The target is the YhcG N-terminal domain-containing protein from Bacteria.

Target sequence: MAKRTTPAENTVYNNIRTVLVTARQKVYSAVNSAMVEAYWEIGRQIMEAQENQRAEYGTGLIKYLSERLTKEFGKGFTVTNLKYMRQFYSVFPIGHTLCDQLSWSHYRLLIRIENEPRREFYLKECVECNWSVRQLERQITSFFYERLLATRQEGKESVKHQKSSHRKEADGRK

Starting binder, the first parent sequence: SKEEADRAEAQTLADALRAHFQEIRAEWPDPEEAREYLQIALFLYAFYARYIRGLPYAIEMTPDGDVRLRRVPPL

Co-folded model of the target and the binder:
């Protein structure tokens, strides 16, 4: 009736498709890893320079860097982006916190969260659930963490045995 | 040759960026929302190709939103 397995041609196609998709993923990971590490180090350099009070702490350091780096390397070194890189180092001062699964766009969202427990929650959920940048942004802007805390508070007062269906509904999992 | 290998590597990067653009546009159907993420991806790939891999190519976005390579002098 219906074939239970696809012909050998479909198997070969799927194998080749996997090779190509894997190759693209390797390129993405290499680009992301190199640039995230570079941005972390740039942030460290800016932070340490500004901790030197006199020559390095001028009001124009980031503006000066932006002008020079943009001229040499391109438009990705705006004042705003350099401030994000400085904040990135400030929030994650230990390189171990840099996760290969997270892109620069993920980190740009996470570093804007000032509350450390809230930021740590979204980072861990993002990694564990493999959230895209949009899924991460959606969870942050819909206050998933805060809604989870509010649900627990209501559960403790009224109905303590409620399942964690709220997490599943808000989870952008795979 | 080295010139052929450099072009092949640059093309691989450009193709990966084009695929990533498709993913961003699928995630962000509103072009205004997508624009920031398209620009971030473009810069990351272009910088990586030019300054990390040392390829004599600039990766650019065309006015109609496609990805192209432009040969540039070696560093």
């Amino acid at each position: 009736m219906a074939k239970r397995t696809t012909p050998a041609e479909n198997t070969v196609y799927n194998n080749i498709r996997t090779v190509l998709v894997t190759a693209r993923q390797k390129v993405y990971s290499a680009v992301n890893s190199a640039m995230v590490e570079a941005y972390w180090e740039i942030g460290r350099q800016i932070m340490e320079a500004q901790e030197n009070q006199r020559a390095e702490y001028g009001t124009g350091l980031i503006k000066y860097l932006s002008e020079r780096l943009t001229k040499e390397f391109g438009k990705g070194f705006t004042v705003t982006n350099l401030k994000y890189m400085r904040q990135f180092y400030s929030v994650f001062p230990i390189g171990h916190t840099l996760c290969d699964q997270l892109s620069w766009s993920h980190y740009r969202l996470l570093i804007r969260i000032e509350n450390e427990p809230r930021r740590e929650f979204y980072l861990k959920e993002c990694v564990e659930c493999n959230w895209s940048v949009r899924q991460l942004e959606r969870q942050i802007t819909s206050f998933f963490y805060e809604r989870l805390l509010a649900t627990r508070q209501e559960g403790k007062e009224s109905v303590k045995h409620q399942k964690s269906s709220h997490r599943k509904e808000a989870d952008g999992r795979k | 040759s080295k010139e052929e290998a450099d072009r092949a590597e640059a093309q691989t990067l450009a193709d990966a960026l084009r695929a990533h653009f498709q993913e961003i546009r699928a995630e962000w159907p509103d072009p205004e929302e997508a624009r920031e993420y398209l620009q971030i991806a473009l810069f990351l790939y272009a910088f990586y190709a030019r300054y990390i891999r040392g390829l004599p190519y600039a990766i650019e976005m065309t006015p109609d939103g496609d990805v192209r390579l432009r040969r540039v002098p070696p560093l």

Every structure and every change in binding described here comes from a structure prediction model's view of the interface; nothing was measured in the lab.

The first candidate carries two changes, E27K and F47Q. In the parent sequence, E27 sits on the binder's first helix, hydrogen-bonds to the target's S132 and lies against its R134. F47, on the second helix, nests among the target's M35, F73 and F77. Per the model, E27K with F47Q probably impairs recognition of the target, and by a wide margin. The parent sequence stays as it is. Neither new side chain settles into a trustworthy position, so there are no new contacts to read. A likely reason is that one change puts a positive charge near R134 while the other puts a polar group among greasy side chains, but the pair cannot tell us which matters more.

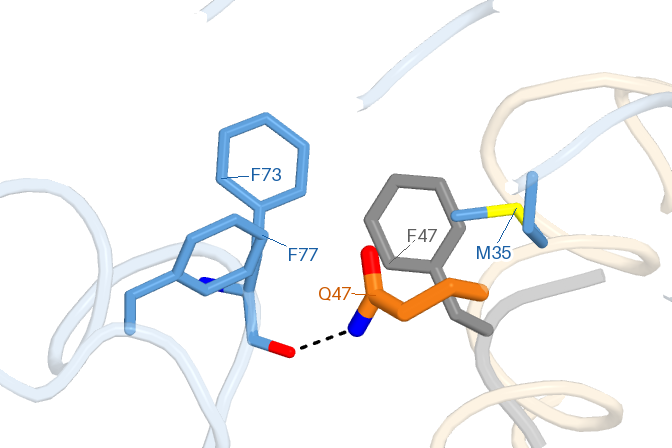
F47Q in close-up, with the old side chain in gray, the new one in orange and the target's M35, F73 and F77 in blue. Only one of the repeated predictions is pictured each time, with dashes for its possible hydrogen bonds; the description keeps to bonds found in a majority of the models.

The next candidate combines L44K and Y45A, neighbors on the second helix. L44 rests on the target's M35 and Y39, and Y45 covers its V31. Here L44K plus Y45A lowers predicted binding, and the drop is large. The parent sequence is kept. The model places neither K44 nor A45 with confidence. Probably the surface loses nonpolar cover, since lysine brings a charge and alanine is much smaller than tyrosine. Again, the two effects are not separated.

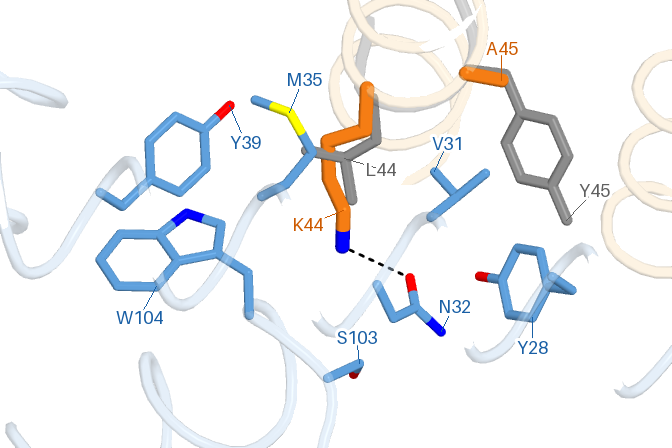
L44K and Y45A in close-up, with the target's Y28, V31, N32, M35, Y39, S103 and W104.

Now a single change, E36F. E36 lies on the second helix, where its negative charge forms a salt bridge with the target's R108. Following E36F, this binder is predicted to bind the target far less tightly. The parent sequence does not change. F36 has no reliable modelled position, so its contacts are unknown. The simplest inference is about charge: phenylalanine has none, and R108 loses its partner.

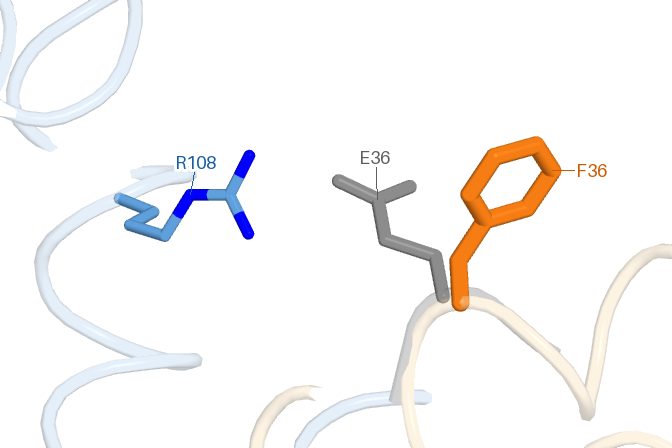
E36F laid onto the earlier design's pose, beside the target's R108.

The next candidate returns to position 47 with F47Y. The parent's F47 touches the target's M35, F73 and F77. Summary line: F47Y and predicted binding to the target. Direction: none. With no gain to carry forward, the parent sequence keeps F47. Y47 meets the same three target residues. Tyrosine is still a large aromatic ring, which probably explains why the added hydroxyl is tolerated here.

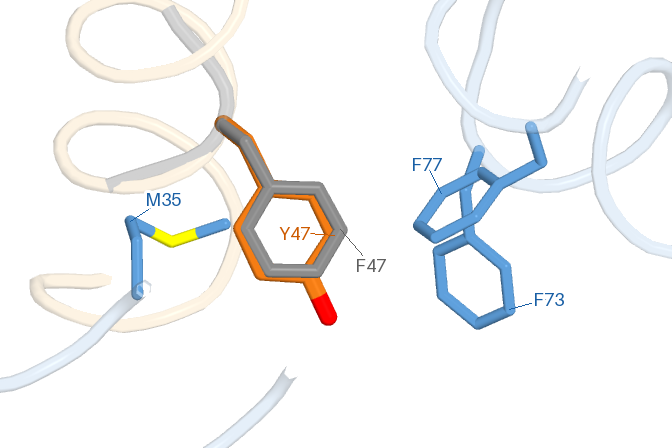
F47Y in close-up, with the target's M35, F73 and F77.

W28D moves us to the loop between the binder's helices. W28 spreads over the target's R134 and E137. Against the parent sequence, the W28D variant is predicted to lose on affinity, by a clear but not extreme amount. W28 therefore remains. D28 makes only marginal contact with R134 and none with E137. An aspartate could in principle attract R134, but it is far smaller than tryptophan, and the lost surface probably costs more than the charge returns.

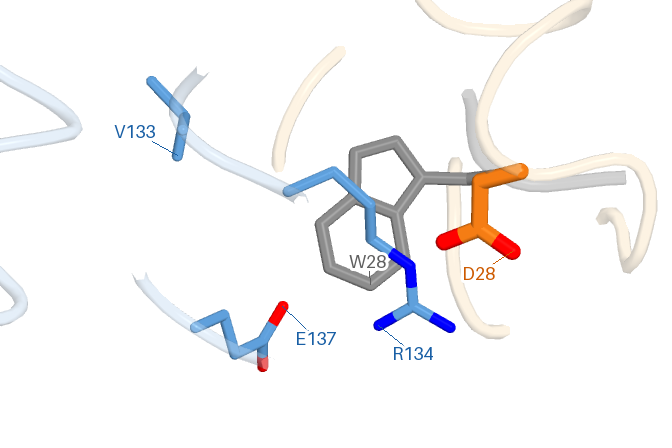
W28D in close-up, with the target's V133, R134 and E137.

Y51I changes a residue on the second helix. The side chain of Y51 hydrogen-bonds to the backbone of the target's E72, and its ring lies against F73. Per the model, Y51I probably impairs recognition of the target, a plain loss. The parent sequence keeps its tyrosine. I51 still touches F73, but the bond to E72 is gone. Isoleucine has no polar group with which to replace it, and that is the likely cost.

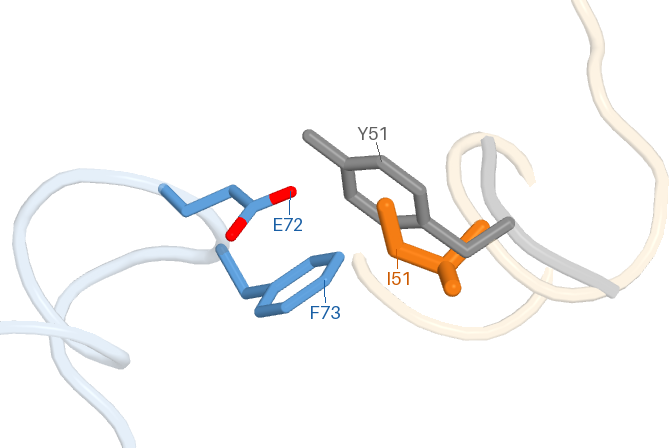
Y51I in close-up, with the target's E72 and F73.

Y45G revisits a position seen earlier, this time alone. Y45 covers the target's V31 from the second helix. Here Y45G lowers predicted binding, again by a large amount. The parent sequence holds. The model offers no dependable position for the altered residue. Glycine has no side chain to cover V31, which is a reasonable explanation, and the result shows that this position matters on its own.

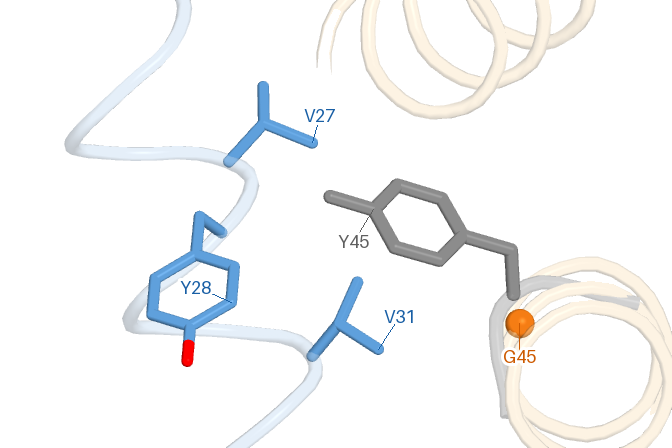
Y45G laid onto the earlier design's pose, near the target's V27, Y28 and V31.

The same position now takes a gentler change, Y45F, which removes only the hydroxyl from the ring resting on V31. Following Y45F, this binder is predicted to bind the target about as tightly as the parent sequence. Y45 is retained. F45 still covers V31 and also reaches the target's Y28, while elsewhere the binder's E33 comes close to the target's E137, two like charges. Keeping the aromatic ring is probably what preserves the interface.

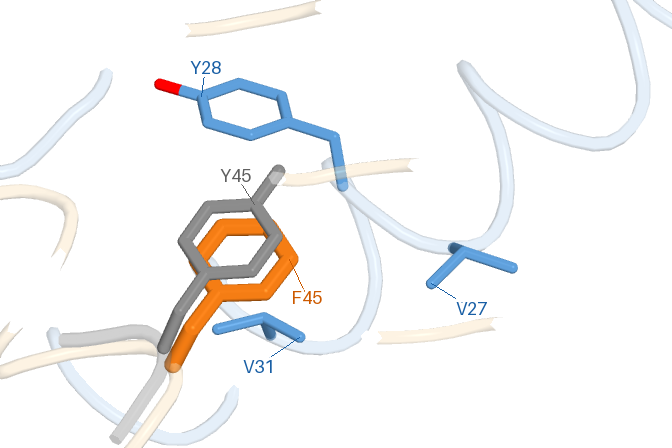
Y45F in close-up, with the target's V27, Y28 and V31.

H20M lies on the first helix, where H20 rests against the target's Y28. Summary line: H20M and predicted binding to the target. Direction: upward, a clear gain. This change is carried forward, so the parent sequence now has M20. M20 stays against Y28, and its backbone also hydrogen-bonds to that residue. Methionine is flexible and less polar than histidine, which may suit the aromatic face of Y28.

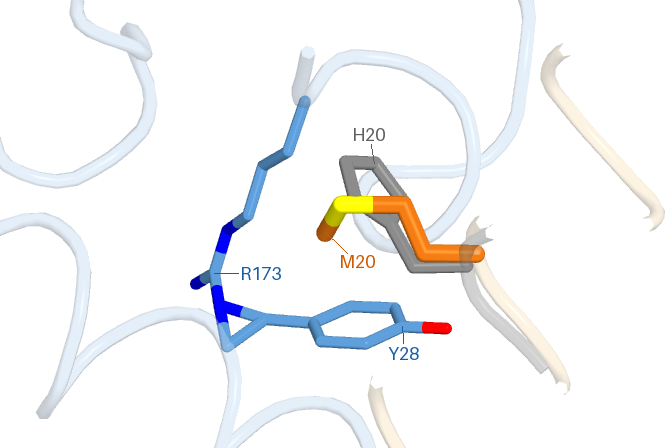
H20M in close-up, with the target's Y28 and R173.

From this new parent sequence, the next candidate pairs I40Y with F47Y. Both positions are on the second helix: I40 touches the target's R108, and F47 touches M35, F73 and F77. Against the parent sequence, the I40Y and F47Y variant is predicted to lose on affinity, heavily. Neither change is kept. No confident placement emerges for either tyrosine. F47Y alone was neutral in the earlier parent, so the extra bulk of Y40 is a natural suspect, though the different background and the pairing leave that unproven.

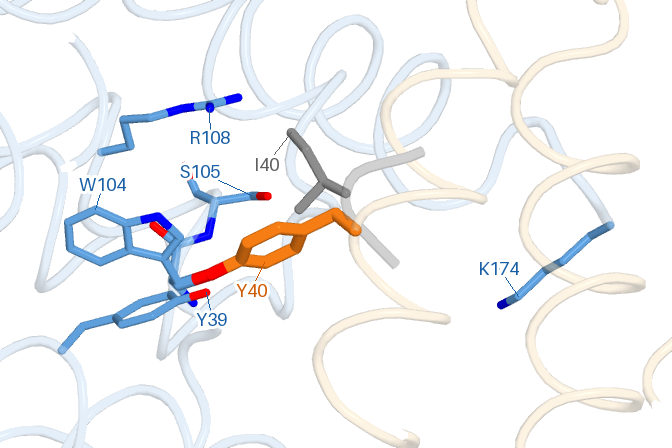
I40Y in close-up, with the target's Y39, W104, S105, R108 and K174.

I24F and E36Q come together next. I24, on the first helix, has no lasting contact with the target; E36, on the second, forms the salt bridge with R108. Per the model, I24F with E36Q probably impairs recognition of the target, severely. The parent sequence is unchanged. Both new side chains lack a believable position. Glutamine is polar but uncharged, so it cannot restore the salt bridge, and this probably contributes. The share due to I24F is unknown.

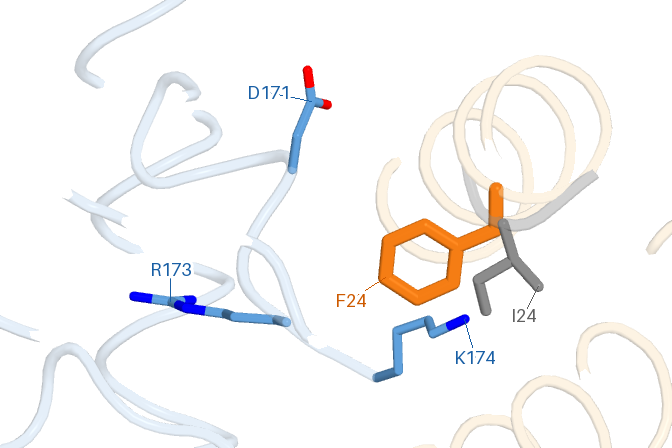
I24F laid onto the earlier design's pose, near the target's D171, R173 and K174.

Y45F now gets a second test, this time alongside M20. As before, Y45 rests on the target's V31. Here Y45F lowers predicted binding, a plain loss. The parent sequence keeps Y45. F45 touches Y28 and V31, just as it did in the earlier background where the change was neutral. The listed contacts do not explain the difference. The useful lesson is that the effect of a change can depend on the sequence around it.

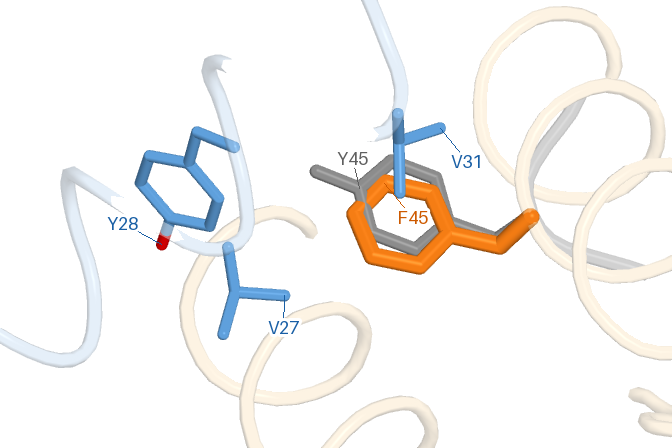
Y45F in close-up in the M20 background, with the target's V27, Y28 and V31.

F43L is a change on the second helix, where F43 lies against G76 and F77 of a target loop. Following F43L, this binder is predicted to bind the target far less tightly. F43 stays in the parent sequence. The model cannot place L43 with confidence. Leucine is also nonpolar, so greasiness alone seems insufficient; the loss of a broad aromatic ring beside F77 is the likelier reason.

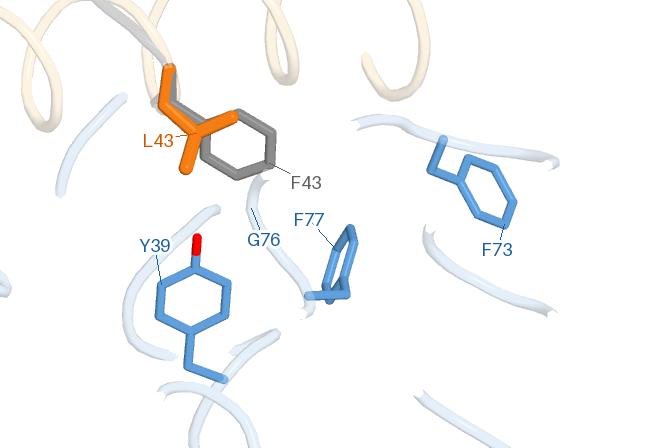
F43L laid onto the earlier design's pose, near the target's Y39, F73, G76 and F77.

The next candidate joins M20Q to Y37A. M20 touches the target's Y28 and hydrogen-bonds to it through its backbone, while Y37, on the second helix, touches S105 and V133. Summary line: M20Q with Y37A and predicted binding to the target. Direction: downward, by a plain margin. The parent sequence remains. Q20 keeps both kinds of contact with Y28, whereas A37 reaches nothing lasting, and I40 loses its contact with R108. Alanine is probably too short to fill the space Y37 occupied, but the pairing prevents a firm assignment.

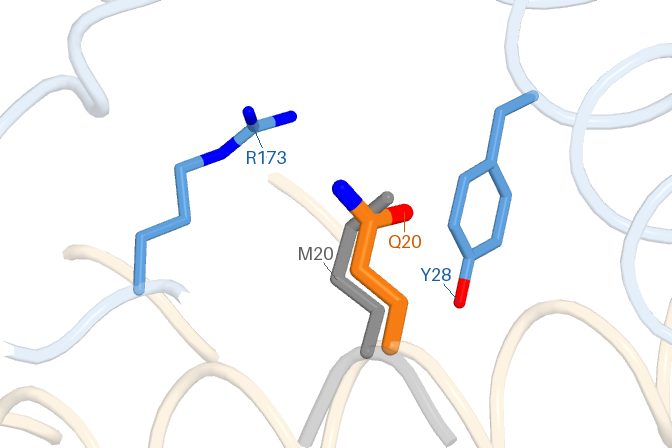
M20Q in close-up, with the target's Y28 and R173.

E23H is on the first helix, at a residue with no steady contact with the target. Against the parent sequence, the E23H variant is predicted to lose on affinity, by a large amount. E23 is kept. H23 has no confident position, and the old residue's contacts offer no explanation. A position can matter to the prediction without visibly touching the partner.

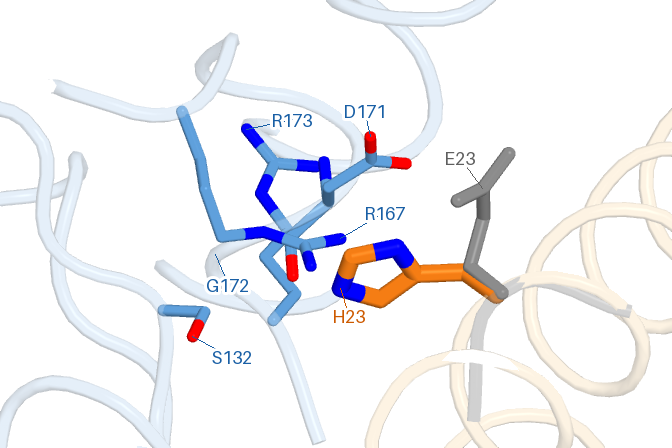
E23H laid onto the earlier design's pose, near the target's S132, R167, D171, G172 and R173.

E23N and E27T share the next candidate. E23 again has no steady contact, while E27 hydrogen-bonds to the target's S132, lies against R134 and bonds to R134 through its backbone. Per the model, E23N with E27T probably impairs recognition of the target, strongly. The parent sequence keeps both glutamates. Neither replacement is placed reliably. Threonine is shorter and uncharged, so it probably suits R134 less well, but the change at E23 may carry part of the loss.

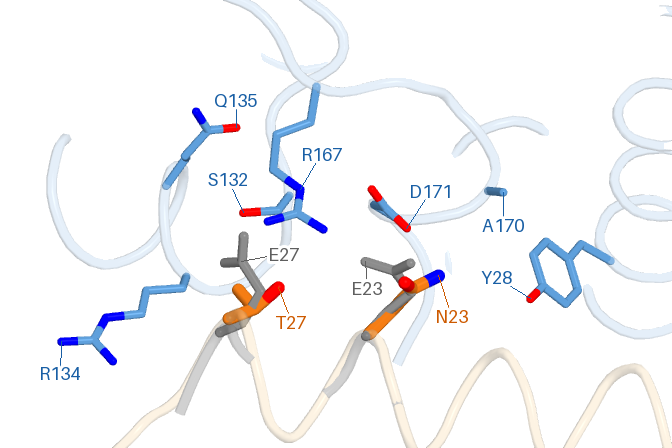
E23N and E27T laid onto the earlier design's pose, near the target's Y28, S132, R134, Q135, R167, A170 and D171.

Y37Q and L44I, both on the second helix, are tried together. Y37 touches the target's S105 and V133; L44 touches M35 and Y39. Here Y37Q plus L44I raises predicted binding, a clear gain. Both changes enter the parent sequence. Q37 now hydrogen-bonds to S105, and I44 keeps M35 and Y39 while adding W104. F43 also gains G74, though E27 loses its backbone bond to R134 and I40 its contact with R108. A polar side chain facing S105 and a nonpolar one among M35, Y39 and W104 make chemical sense, but the two contributions are not separated.

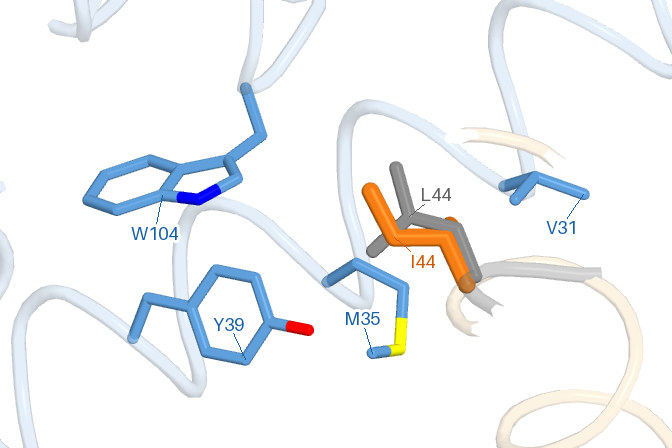
L44I in close-up, with the target's V31, M35, Y39 and W104.

That completes the series. The overall best is the last parent sequence, carrying H20M, Y37Q and L44I, and it is predicted to bind far better than the starting binder.

Final binder: SKEEADRAEAQTLADALRAMFQEIRAEWPDPEEAREQLQIALFIYAFYARYIRGLPYAIEMTPDGDVRLRRVPPL

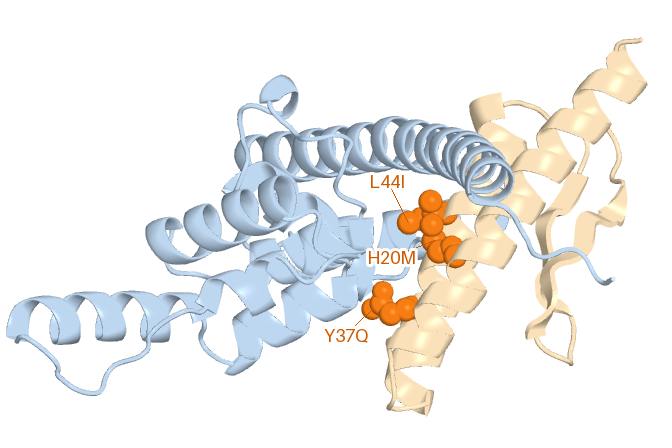
The whole final complex, with the target in pale blue, the binder in pale orange and the side chains that differ from the start as orange spheres.

What does this target want from a binder? The predictions favor a second helix with a nonpolar, largely aromatic face. F43 should stay aromatic beside G76 and F77. Position 47 accepts phenylalanine, or tyrosine in the one background where that was tested alone. Position 45 needs a ring over V31, with tyrosine the safer choice, and position 44 favors a branched nonpolar side chain near M35 and Y39. Y51 earns its place with both a ring and a hydrogen bond.

Polar groups belong at particular points. E36 should keep its negative charge opposite R108, and E27 appears valuable near S132 and R134, though it was only ever changed alongside another residue. Glutamine at 37 looks promising facing S105, with the same caution. On the first helix, methionine at 20 suits Y28, and in the loop W28 offers breadth that a small acid lacks.

Avoid shrinking the aromatic positions, removing the charge at 36, or placing lysine at 44. Treat E23 with care as well: its role is unexplained, yet the predictions favor leaving it alone.